# Nanobody variants against a PHP domain-containing protein

The target was a PHP domain-containing protein from Bacillota.

Target sequence: MKIDFHTHGKLAKKLPFSKEYTDLLFQKARKKGLDAICLTEHFNTLSFRDMYNYIYNEYEHVGDGCQTKDGLFIFFGMEVDIAEGGHTLVIGRYQDIISLNCLLDDYKQKGCFLPFDRLCELVKSYDVLFGGAHPFRQGSHIPELSLEQLNQFDFFDLNGKDLSCNQQQTEMQVSSLATYCHKPVVAGSDTHQATQYGCVMTCFENNMTTLNDLKNEIKNQKYTITIADSLTIQVEDATIQKRLLKEVYKLGGNYVALLD

Starting nanobody, numbered sequentially along the chain: QLQLQESGPGLVKPSETLSLTCTVSGGSVSLLGFFWSWIRQPPGKGLEWIGHIFNLVHPDYNPSLENRVTISVDTSKNQFSLKLSSVTAADTAVYYCAREGYTFQGEAYIDYRGQGTLVTVSS

Predicted complex (target, then binder):
């Protein structure tokens, strides 16, 4: 099972939710050879719960997630900012992700993010996977957390965007942190556009549709990570495409219609 | 290019504290995600890991030396330091500073190392 552990369902946080764009992304993820994604949208993206409600009602329920007609499996999750600076990943069952998102409503603006300890206490009261997202990205203070705090993570994110900037350094930094904490590493593209899918993958021998099976496979590290030779081109393409499509939107155009 | 250079006294008296400094150039000691390490080689013997500091704030030391070792970072000078207290003749060695990392397989490796400095413990 080839999984992308860090994905978004919208072009950008401030743009309205588009059913057509989200459906297109999932179709393209499957065409790029992914079997599953973790949908870890920004917890403070515009219309977060409307997007997740659409996905939950549109696709077939299988295990602890959803499956598209093309066979893409979707684990629900979110990306949550911390007051210290940086991002965390929360992967869980739909109802738990929605409940957590609602409880975080007062903490969605810059300057109002929860401190790590408070977020961890809240998140750990639910049955979830908790990850450190792109911990060495500029502005992240996750590596500076105490060892006790770092040990609350279930995994660290080897991120396609960071890898595209400096692959060797990113691999060394993330593997060193994970080794220091005795925690597994999983790979996620951090994509907002279809062209970035497949730039990194976490490849499991087993297929998983439940949160418990996913937890066990990560804990036992029964997977490999692949980084595409095209990684840099894919991320550059996706970055330029995002910028251009946002300009189409600002000019009143239908950016989704340009993506066939 | 990242470069590391050891400095300090080449002769230390028994029972005193050995103090060495590693100056980092062509890069920053403040760059997180790396181990800043001290290693030594006694005459006619293999390399011995002394200890490291990770992310400026996480020191770990060789258990055989941990009661005598302190590793610290000075970000303003772009340096990290070794202090080894209560030295004996057994602490005579070539001392190296290094930057280390880990592979995804959990194997440690050195990507940059200094030229080494000989420290002799003698009366």
């Amino acid at each position: 099972m080839k999984i992308d552990f860090h994905t978004h369902g919208k072009l950008a946080k401030k743009l309205p939710f588009s059913k057509e764009y989200t459906d297109l992304l999932f179709q393209k993820a499957r065409k790029k050879g992914l079997d599953a994604i973790c949908l870890t949208e920004h917890f403070n993206t515009l219309s977060f719960r409307d997007m997740y409600n659409y996905i939950y009602n549109e696709y077939e329920h299988v295990g602890d997630g959803c499956q598209t007609k093309d066979g893409l499996f979707i684990f629900f999750g979110m990306e949550v900012d911390i007051a210290e600076g940086g991002h965390t990943l929360v992967i869980g069952r739909y109802q738990d992700i929605i409940s957590l998102n609602c409880l975080l409503d007062d903490y969605k603006q810059k300057g109002c993010f929860l401190p790590f300890d408070r977020l961890c206490e809240l998140v750990k009261s639910y049955d979830v996977l908790f990850g450190g997202a792109h911990p060495f990205r500029q502005g992240s203070h996750i590596p500076e957390l105490s060892l006790e705090q770092l040990n609350q993570f279930d995994f660290f994110d080897l991120n396609g965007k960071d890898l595209s900037c400096n692959q060797q350094q990113t691999e060394m930094q993330v593997s060193s942190l994970a080794t220091y904490c005795h925690k597994p590493v999983v790979a996620g593209s951090d994509t907002h556009q279809a062209t970035q899918y497949g730039c990194v993958m976490t490849c499991f021998e087993n297929n998983m549709t439940t949160l418990n099976d996913l937890k066990n496979e990560i804990k036992n590290q029964k997977y490999t990570i692949t980084i595409a030779d095209s990684l840099t081109i894919q991320v550059e393409d996706a970055t330029i495409q995002k910028r251009l499509l946002k300009e189409v939107y600002k000019l009143g155009g239908n950016y989704v219609a340009l993506l066939d | 290019q990242l470069q590391l250079q050891e400095s300090g006294p080449g002769l230390v008296k028994p029972s005193e504290t050995l103090s060495l400094t590693c100056t980092v150039s062509g890069g920053s000691v403040s760059l997180l995600g790396f181990f800043w390490s001290w290693i030594r080689q006694p005459p006619g013997k293999g390399l011995e890991w002394i200890g490291h500091i990770f992310n400026l704030v996480h020191p770990d030391y060789n258990p055989s030396l941990e009661n005598r070792v302190t590793i610290s970072v000075d970000t303003s000078k772009n340096q990290f330091s070794l202090k080894l207290s209560s030295v004996t003749a057994a602490d005579t060695a070539v001392y190296y500073c290094a930057r280390e990392g880990y592979t995804f397989q959990g194997e440690a490796y050195i990507d940059y190392r200094g030229q080494g400095t000989l420290v002799t413990v003698s009366s």

Nothing was measured in a laboratory, and every structure and effect described here was predicted by computation.

1. The first mutant had leucine in place of both Tyr109 and Asp111, two binder CDR3 residues that lay against target Met172. Its predicted hold on the target was far stronger, and it became the template, the design on which further replacements were made. Leu111 rested on Met172, while Leu109 only grazed it. In CDR2, Val57 gained contact with target Glu144, Asp60 met target Tyr180, and His58 hydrogen-bonded to the backbone of target Pro143. The pair may have let the whole binder settle differently, but neither replacement was tested alone.

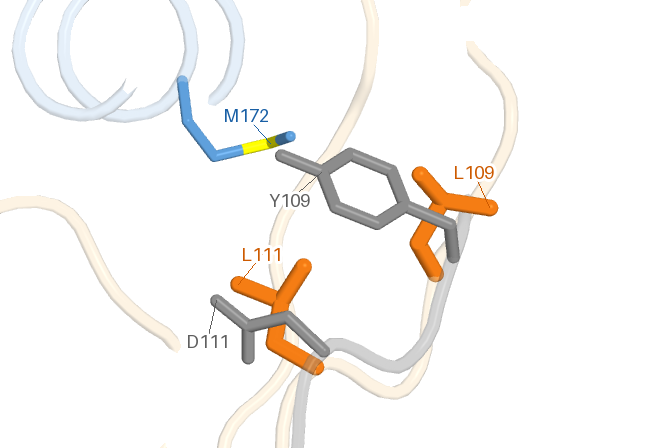
Leucine in place of Tyr109 and Asp111 near target Met172, with old side chains gray, new ones orange and target residues blue. Each close-up shows one of several predicted models, with close polar atoms joined by dashes; the discussion ignores those that don't recur across predictions.

2. Serine went in place of Leu31, a CDR1 residue that only brushed target Gln169 and Gln173. Predicted affinity fell sharply relative to the template. Ser31 made no lasting contact with the target. Such a small loss of contact did not explain the result, though leucine may have helped to shape the loop.

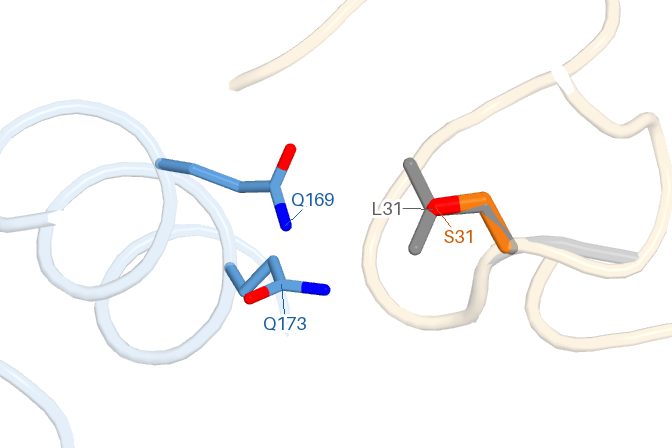
Serine in place of Leu31, with target Gln169 and Gln173.

3. This mutant put histidine in place of Gly33 in CDR1 and asparagine in place of Gly101 in CDR3. Both glycines lightly touched target Met172 and Ser176, and Gly33 also skimmed target Phe136 and Gln173. In the computational screen, the pair was predicted to weaken binding greatly. No reliable bound arrangement emerged, so crowding by either new side chain remained a conjecture.

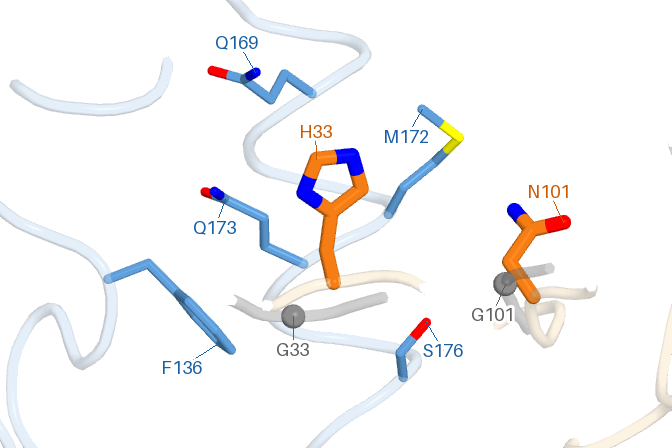
Histidine in place of Gly33 and asparagine in place of Gly101, with target Phe136, Met172, Gln173 and Ser176.

4. CDR1 received tryptophan in place of Leu31, near target Gln169 and Gln173, and leucine in place of Phe35, which leaned on target Tyr180. The binder's modelled grip was much weaker. Neither new residue kept a steady contact. Binder Phe34, Asn55 and Val57 also lost their packing against target Met172, Pro143 and Glu144, respectively, although the backbone of binder His58 gained a hydrogen bond to Tyr180. Either replacement could have caused this wider disturbance.

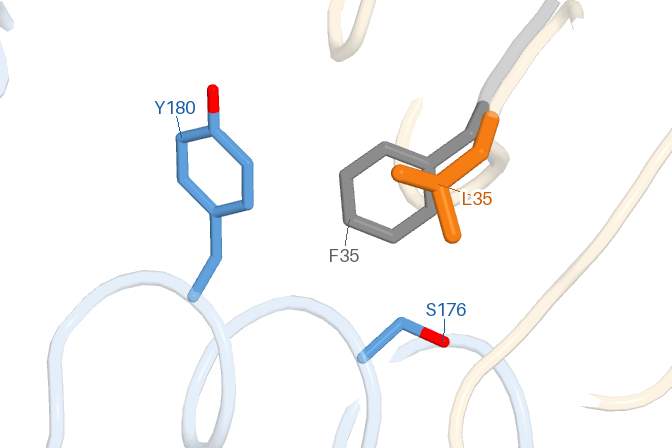
Leucine in place of Phe35, with target Ser176 and Tyr180.

5. Leucine alone was tried in place of Gly101, at the edge of target Met172 and Ser176. Computed affinity dropped far below that of the template. The binder could not be placed with confidence, which left no contacts to interpret. Hydrophobic character alone did not appear to be enough beside the methionine.

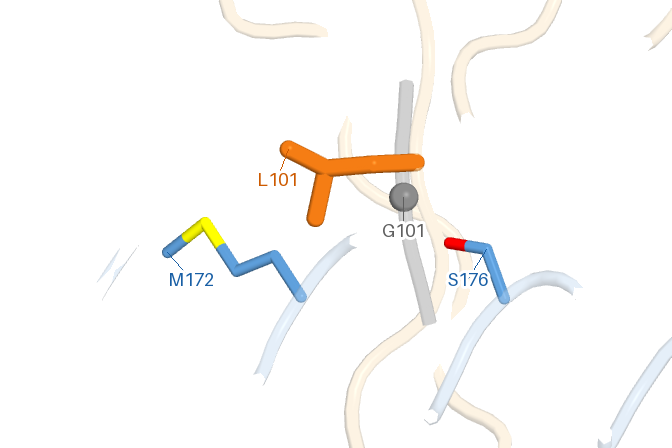
Leucine in place of Gly101, with target Met172 and Ser176.

6. Tyrosine in place of Leu31 was combined with isoleucine in place of Gly101. The old residues made only glancing contacts, Leu31 with target Gln169 and Gln173, and Gly101 with target Met172 and Ser176. The combination was predicted to weaken binding. Tyr31 lay against Gln169 and hydrogen-bonded to it, Ile101 met Met172, and the backbone of binder Thr103 bonded to target Thr179. However, binder Phe34 lost its packing against Met172, which may have outweighed these additions.

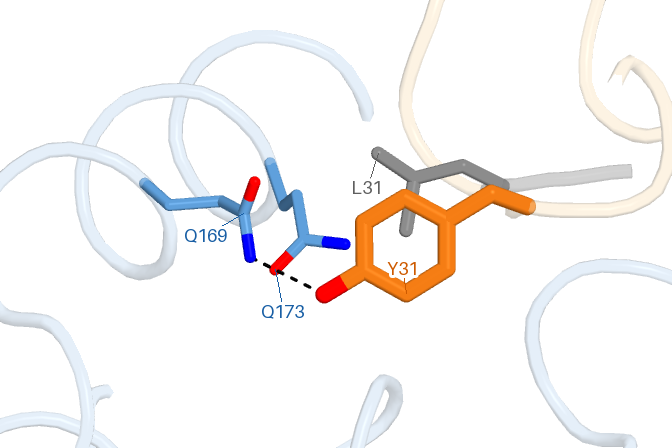
Tyrosine in place of Leu31, with target Gln169 and Gln173.

7. The next mutant had tyrosine in place of Gly101, again beside target Met172 and Ser176. Its predicted hold was stronger, and it became the template. Tyr101 packed against Met172, while the backbones of binder Gly33 and Thr103 gained hydrogen bonds to target Ser176 and Thr179, respectively. Aromatic rings pair well with methionine, and a flat ring may have fitted where branched leucine could not.

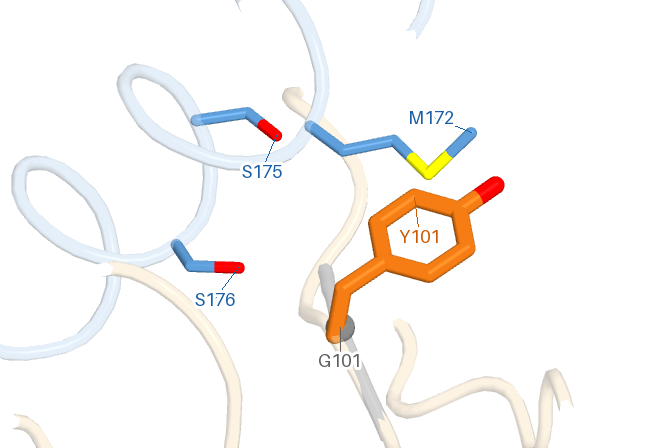
Tyrosine in place of Gly101, with target Met172, Ser175 and Ser176.

8. Aspartate went in place of His58 in CDR2. The histidine hydrogen-bonded to the target backbone at Pro143 and Leu145 and lay against target Ser146 and Tyr180. Predicted affinity decreased relative to the template. Asp58 touched and hydrogen-bonded only to Tyr180, while binder Asp60 lost its contacts with that tyrosine and Val57 left target Glu144. A likely reason was that charged aspartate, unlike histidine, cannot donate hydrogen bonds to backbone carbonyls.

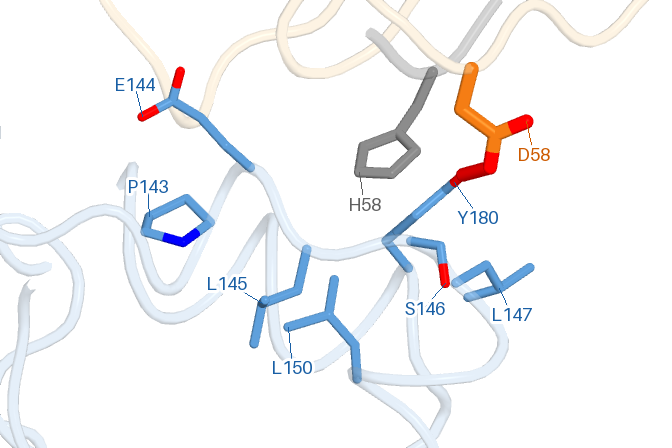
Aspartate in place of His58, with target Pro143, Leu145, Ser146 and Tyr180 among the residues drawn.

9. CDR3 received lysine in place of Ala108, which had no stable target contact, and the original aspartate in place of Leu111, which rested on target Met172. The pair was predicted to strengthen binding, and both replacements entered the template. Lys108 found no steady partner, and Asp111 only grazed Met172. Binder Phe104 gained packing against target Leu158, while the two backbone hydrogen bonds added in mutant 7 disappeared. These contacts did not clearly explain the gain or show which replacement produced it.

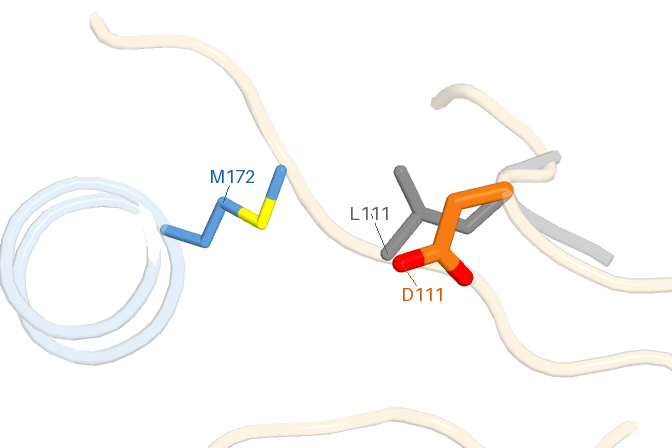
Aspartate in place of Leu111, with target Met172.

10. Arginine was put in place of Asn55, a CDR2 residue that sat against target Pro143 and hydrogen-bonded to its backbone. The binder's computed hold was far weaker. Arg55 bonded to the target backbone at both Pro143 and Leu145, but binder His58 lost its own bond to Pro143. Binder Phe54 and Val57 also parted from target Ser176 and Glu144. The long side chain probably reached the backbone at its neighbors' expense.

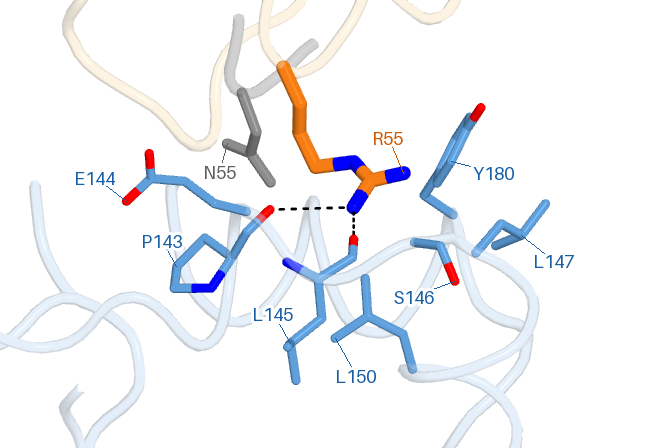
Arginine in place of Asn55, with target Pro143 through Leu147, Leu150 and Tyr180.

11. This mutant had leucine in place of Phe34 in CDR1 and serine in place of Tyr101 in CDR3. Both rings lay on target Met172, and Phe34 also covered target Gln169 and Gln173. Modelled affinity fell steeply relative to the template. The smaller residues still reached Met172, but the packing against the glutamines was lost, as was that of binder Val57 against target Glu144. Reduced coverage of the target helix was a plausible cause, though the two effects could not be separated.

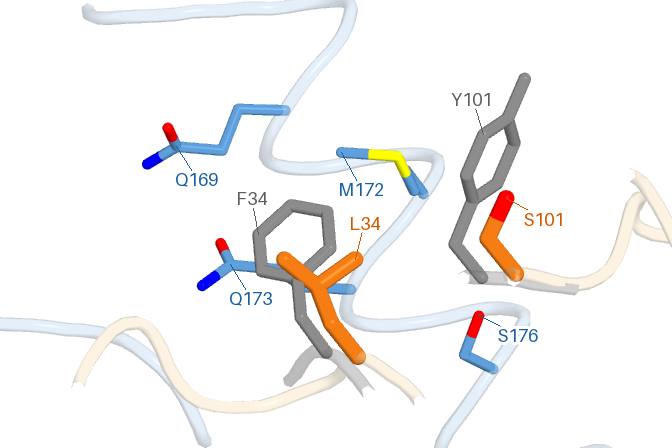
Leucine in place of Phe34 and serine in place of Tyr101, with target Gln169, Met172, Gln173 and Ser176.

12. Asparagine went in place of Leu32 in CDR1, which nestled against target Phe136, Pro143 and Glu144 and hydrogen-bonded through its backbone to target Gln173. The screen predicted essentially unchanged binding, and the template was retained. Asn32 kept the backbone bond and the contacts with Phe136 and Pro143, while exchanging packing against Glu144 for a hydrogen bond. The exchange appeared to be roughly even.

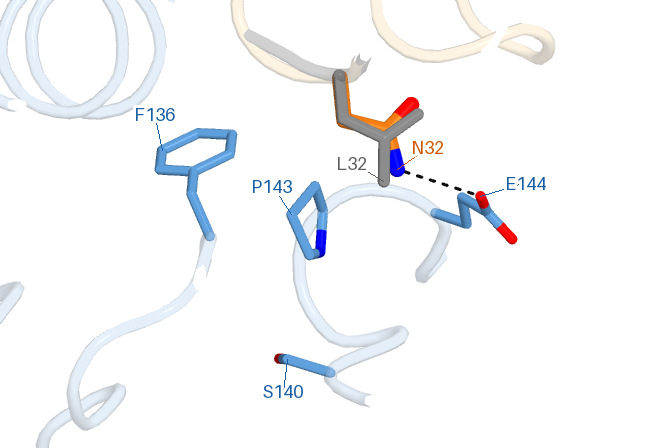
Asparagine in place of Leu32, with target Phe136, Ser140, Pro143 and Glu144.

13. Phenylalanine was then tried in place of Leu32, on the same target patch of Phe136, Pro143 and Glu144. The predicted hold was about the same, so leucine stayed. Phe32 reproduced the packing and the backbone bond to target Gln173. Together with mutant 12, this suggested a position tolerant of both size and polarity, perhaps because the backbone bond needed no particular side chain.

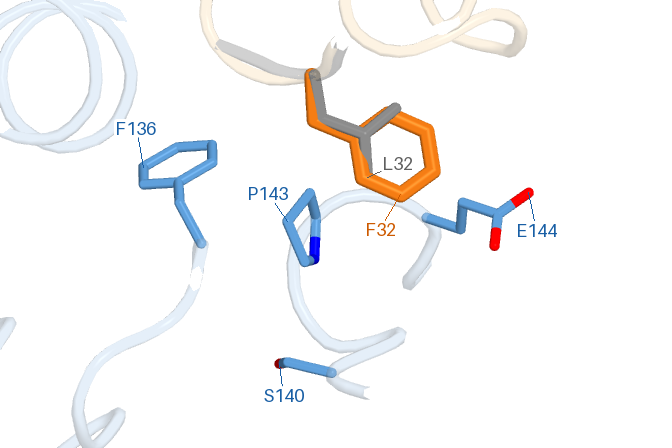
Phenylalanine in place of Leu32, with target Phe136, Ser140, Pro143 and Glu144.

14. CDR3 received glutamine in place of Phe104, whose ring lay among target Leu158, Glu171, Ser175 and Val185. Expected affinity roughly matched that of the template, which was kept. Gln104 gave up the packing and formed a hydrogen bond to Glu171. Either that bond compensated, or the ring had contributed less than its contacts suggested.

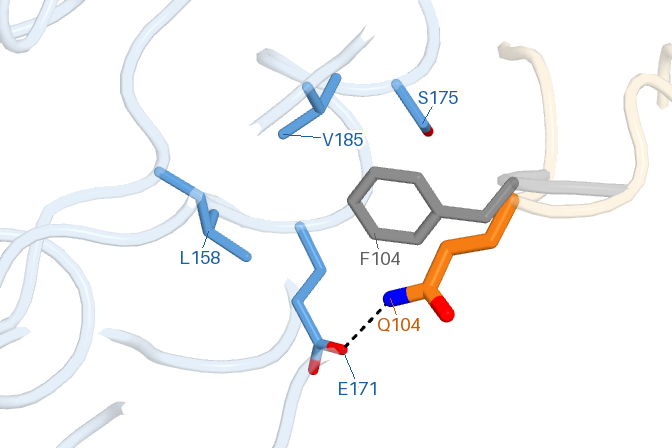
Glutamine in place of Phe104, with target Leu158, Glu171, Ser175 and Val185.

15. Asparagine in place of Phe35 in CDR1 was paired with methionine in place of Asp60 in CDR2. Both old residues pressed against target Tyr180, and Asp60 also hydrogen-bonded to it. The pair was predicted to weaken binding severely. Asn35 had no lasting target contact, and Met60 touched Tyr180 without the hydrogen bond. Binder Val57 left target Glu144, and His58 lost its bond to target Pro143. A poorer fit around Tyr180 may have loosened CDR2, with the share of each replacement unknown.

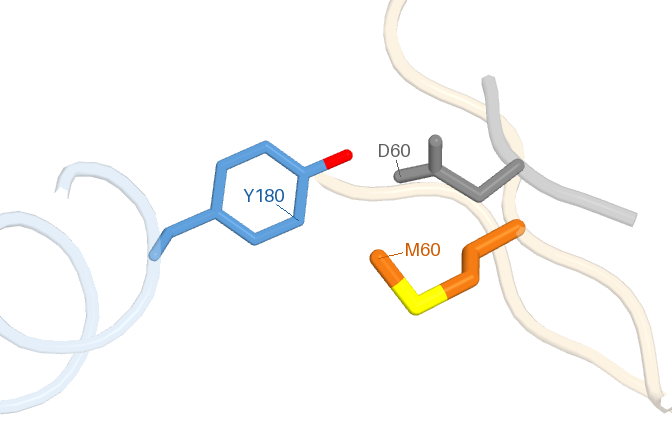
Methionine in place of Asp60, with target Tyr180.

16. Isoleucine alone went in place of Asp60, which both touched and hydrogen-bonded to target Tyr180. The binder's modelled hold was weaker. Ile60 preserved only the packing. Binder Phe35 gained contact with target Ser176, but Val57 and His58 lost the same contacts as in mutant 15. Since both nonpolar replacements at position 60 showed this pattern, the hydrogen bond probably helped to position CDR2.

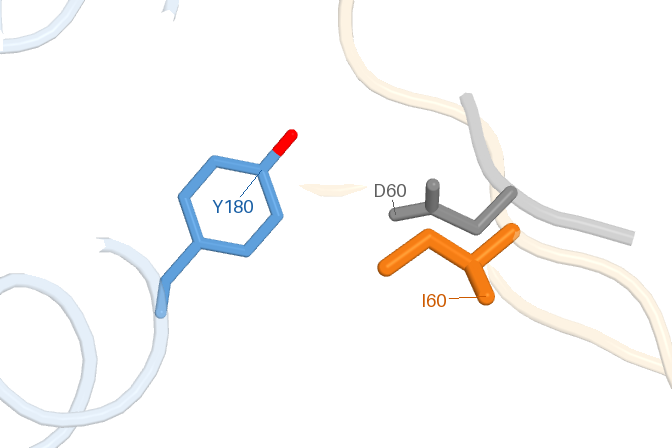
Isoleucine in place of Asp60, with target Tyr180.

The best design overall was mutant 9, which had a confidently modelled interface and was predicted to bind far better than the starting nanobody. It carried tyrosine in place of Gly101, lysine in place of Ala108 and leucine in place of Tyr109, with position 111 back at aspartate.

Final sequence: QLQLQESGPGLVKPSETLSLTCTVSGGSVSLLGFFWSWIRQPPGKGLEWIGHIFNLVHPDYNPSLENRVTISVDTSKNQFSLKLSSVTAADTAVYYCAREYYTFQGEKLIDYRGQGTLVTVSS

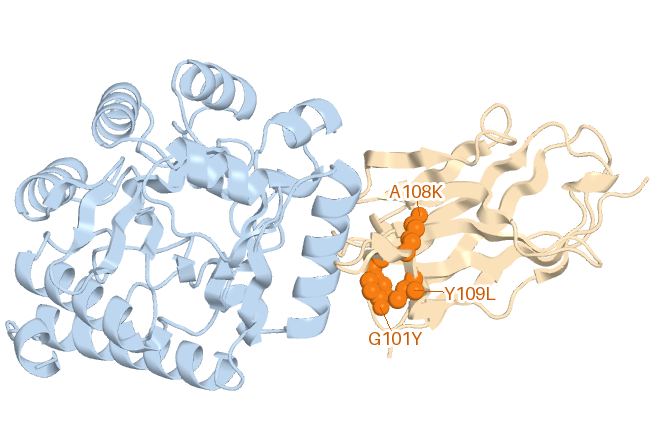
The whole final complex, with the target pale blue, the binder pale orange and side chains that differ from the start as orange spheres.

The predictions favored a binder that laid aromatic rings along the target helix from Gln169 to Tyr180. Binder Phe34 and Tyr101 covered target Met172, and binder Phe35 and Phe54 met target Tyr180, although only Tyr101 was supported by an isolated replacement. The backbone of binder Tyr102 added hydrogen bonds to target Ser175 and Ser176. In CDR2, the predictions favored specific polar partners: Asn55 and His58 as donors to the target backbone around Pro143, and Asp60 as an acceptor for target Tyr180. They also favored keeping binder Leu31 despite its sparse contacts, whereas Lys108 and Leu109 were supported only as members of pairs.

Binder positions 32 and 104 tolerated the alternatives tried. The predictions argued against serine at 31, arginine at 55, aspartate at 58, nonpolar residues at 60 and leucine at 101, and more generally against adding a contact that cost neighboring residues their own.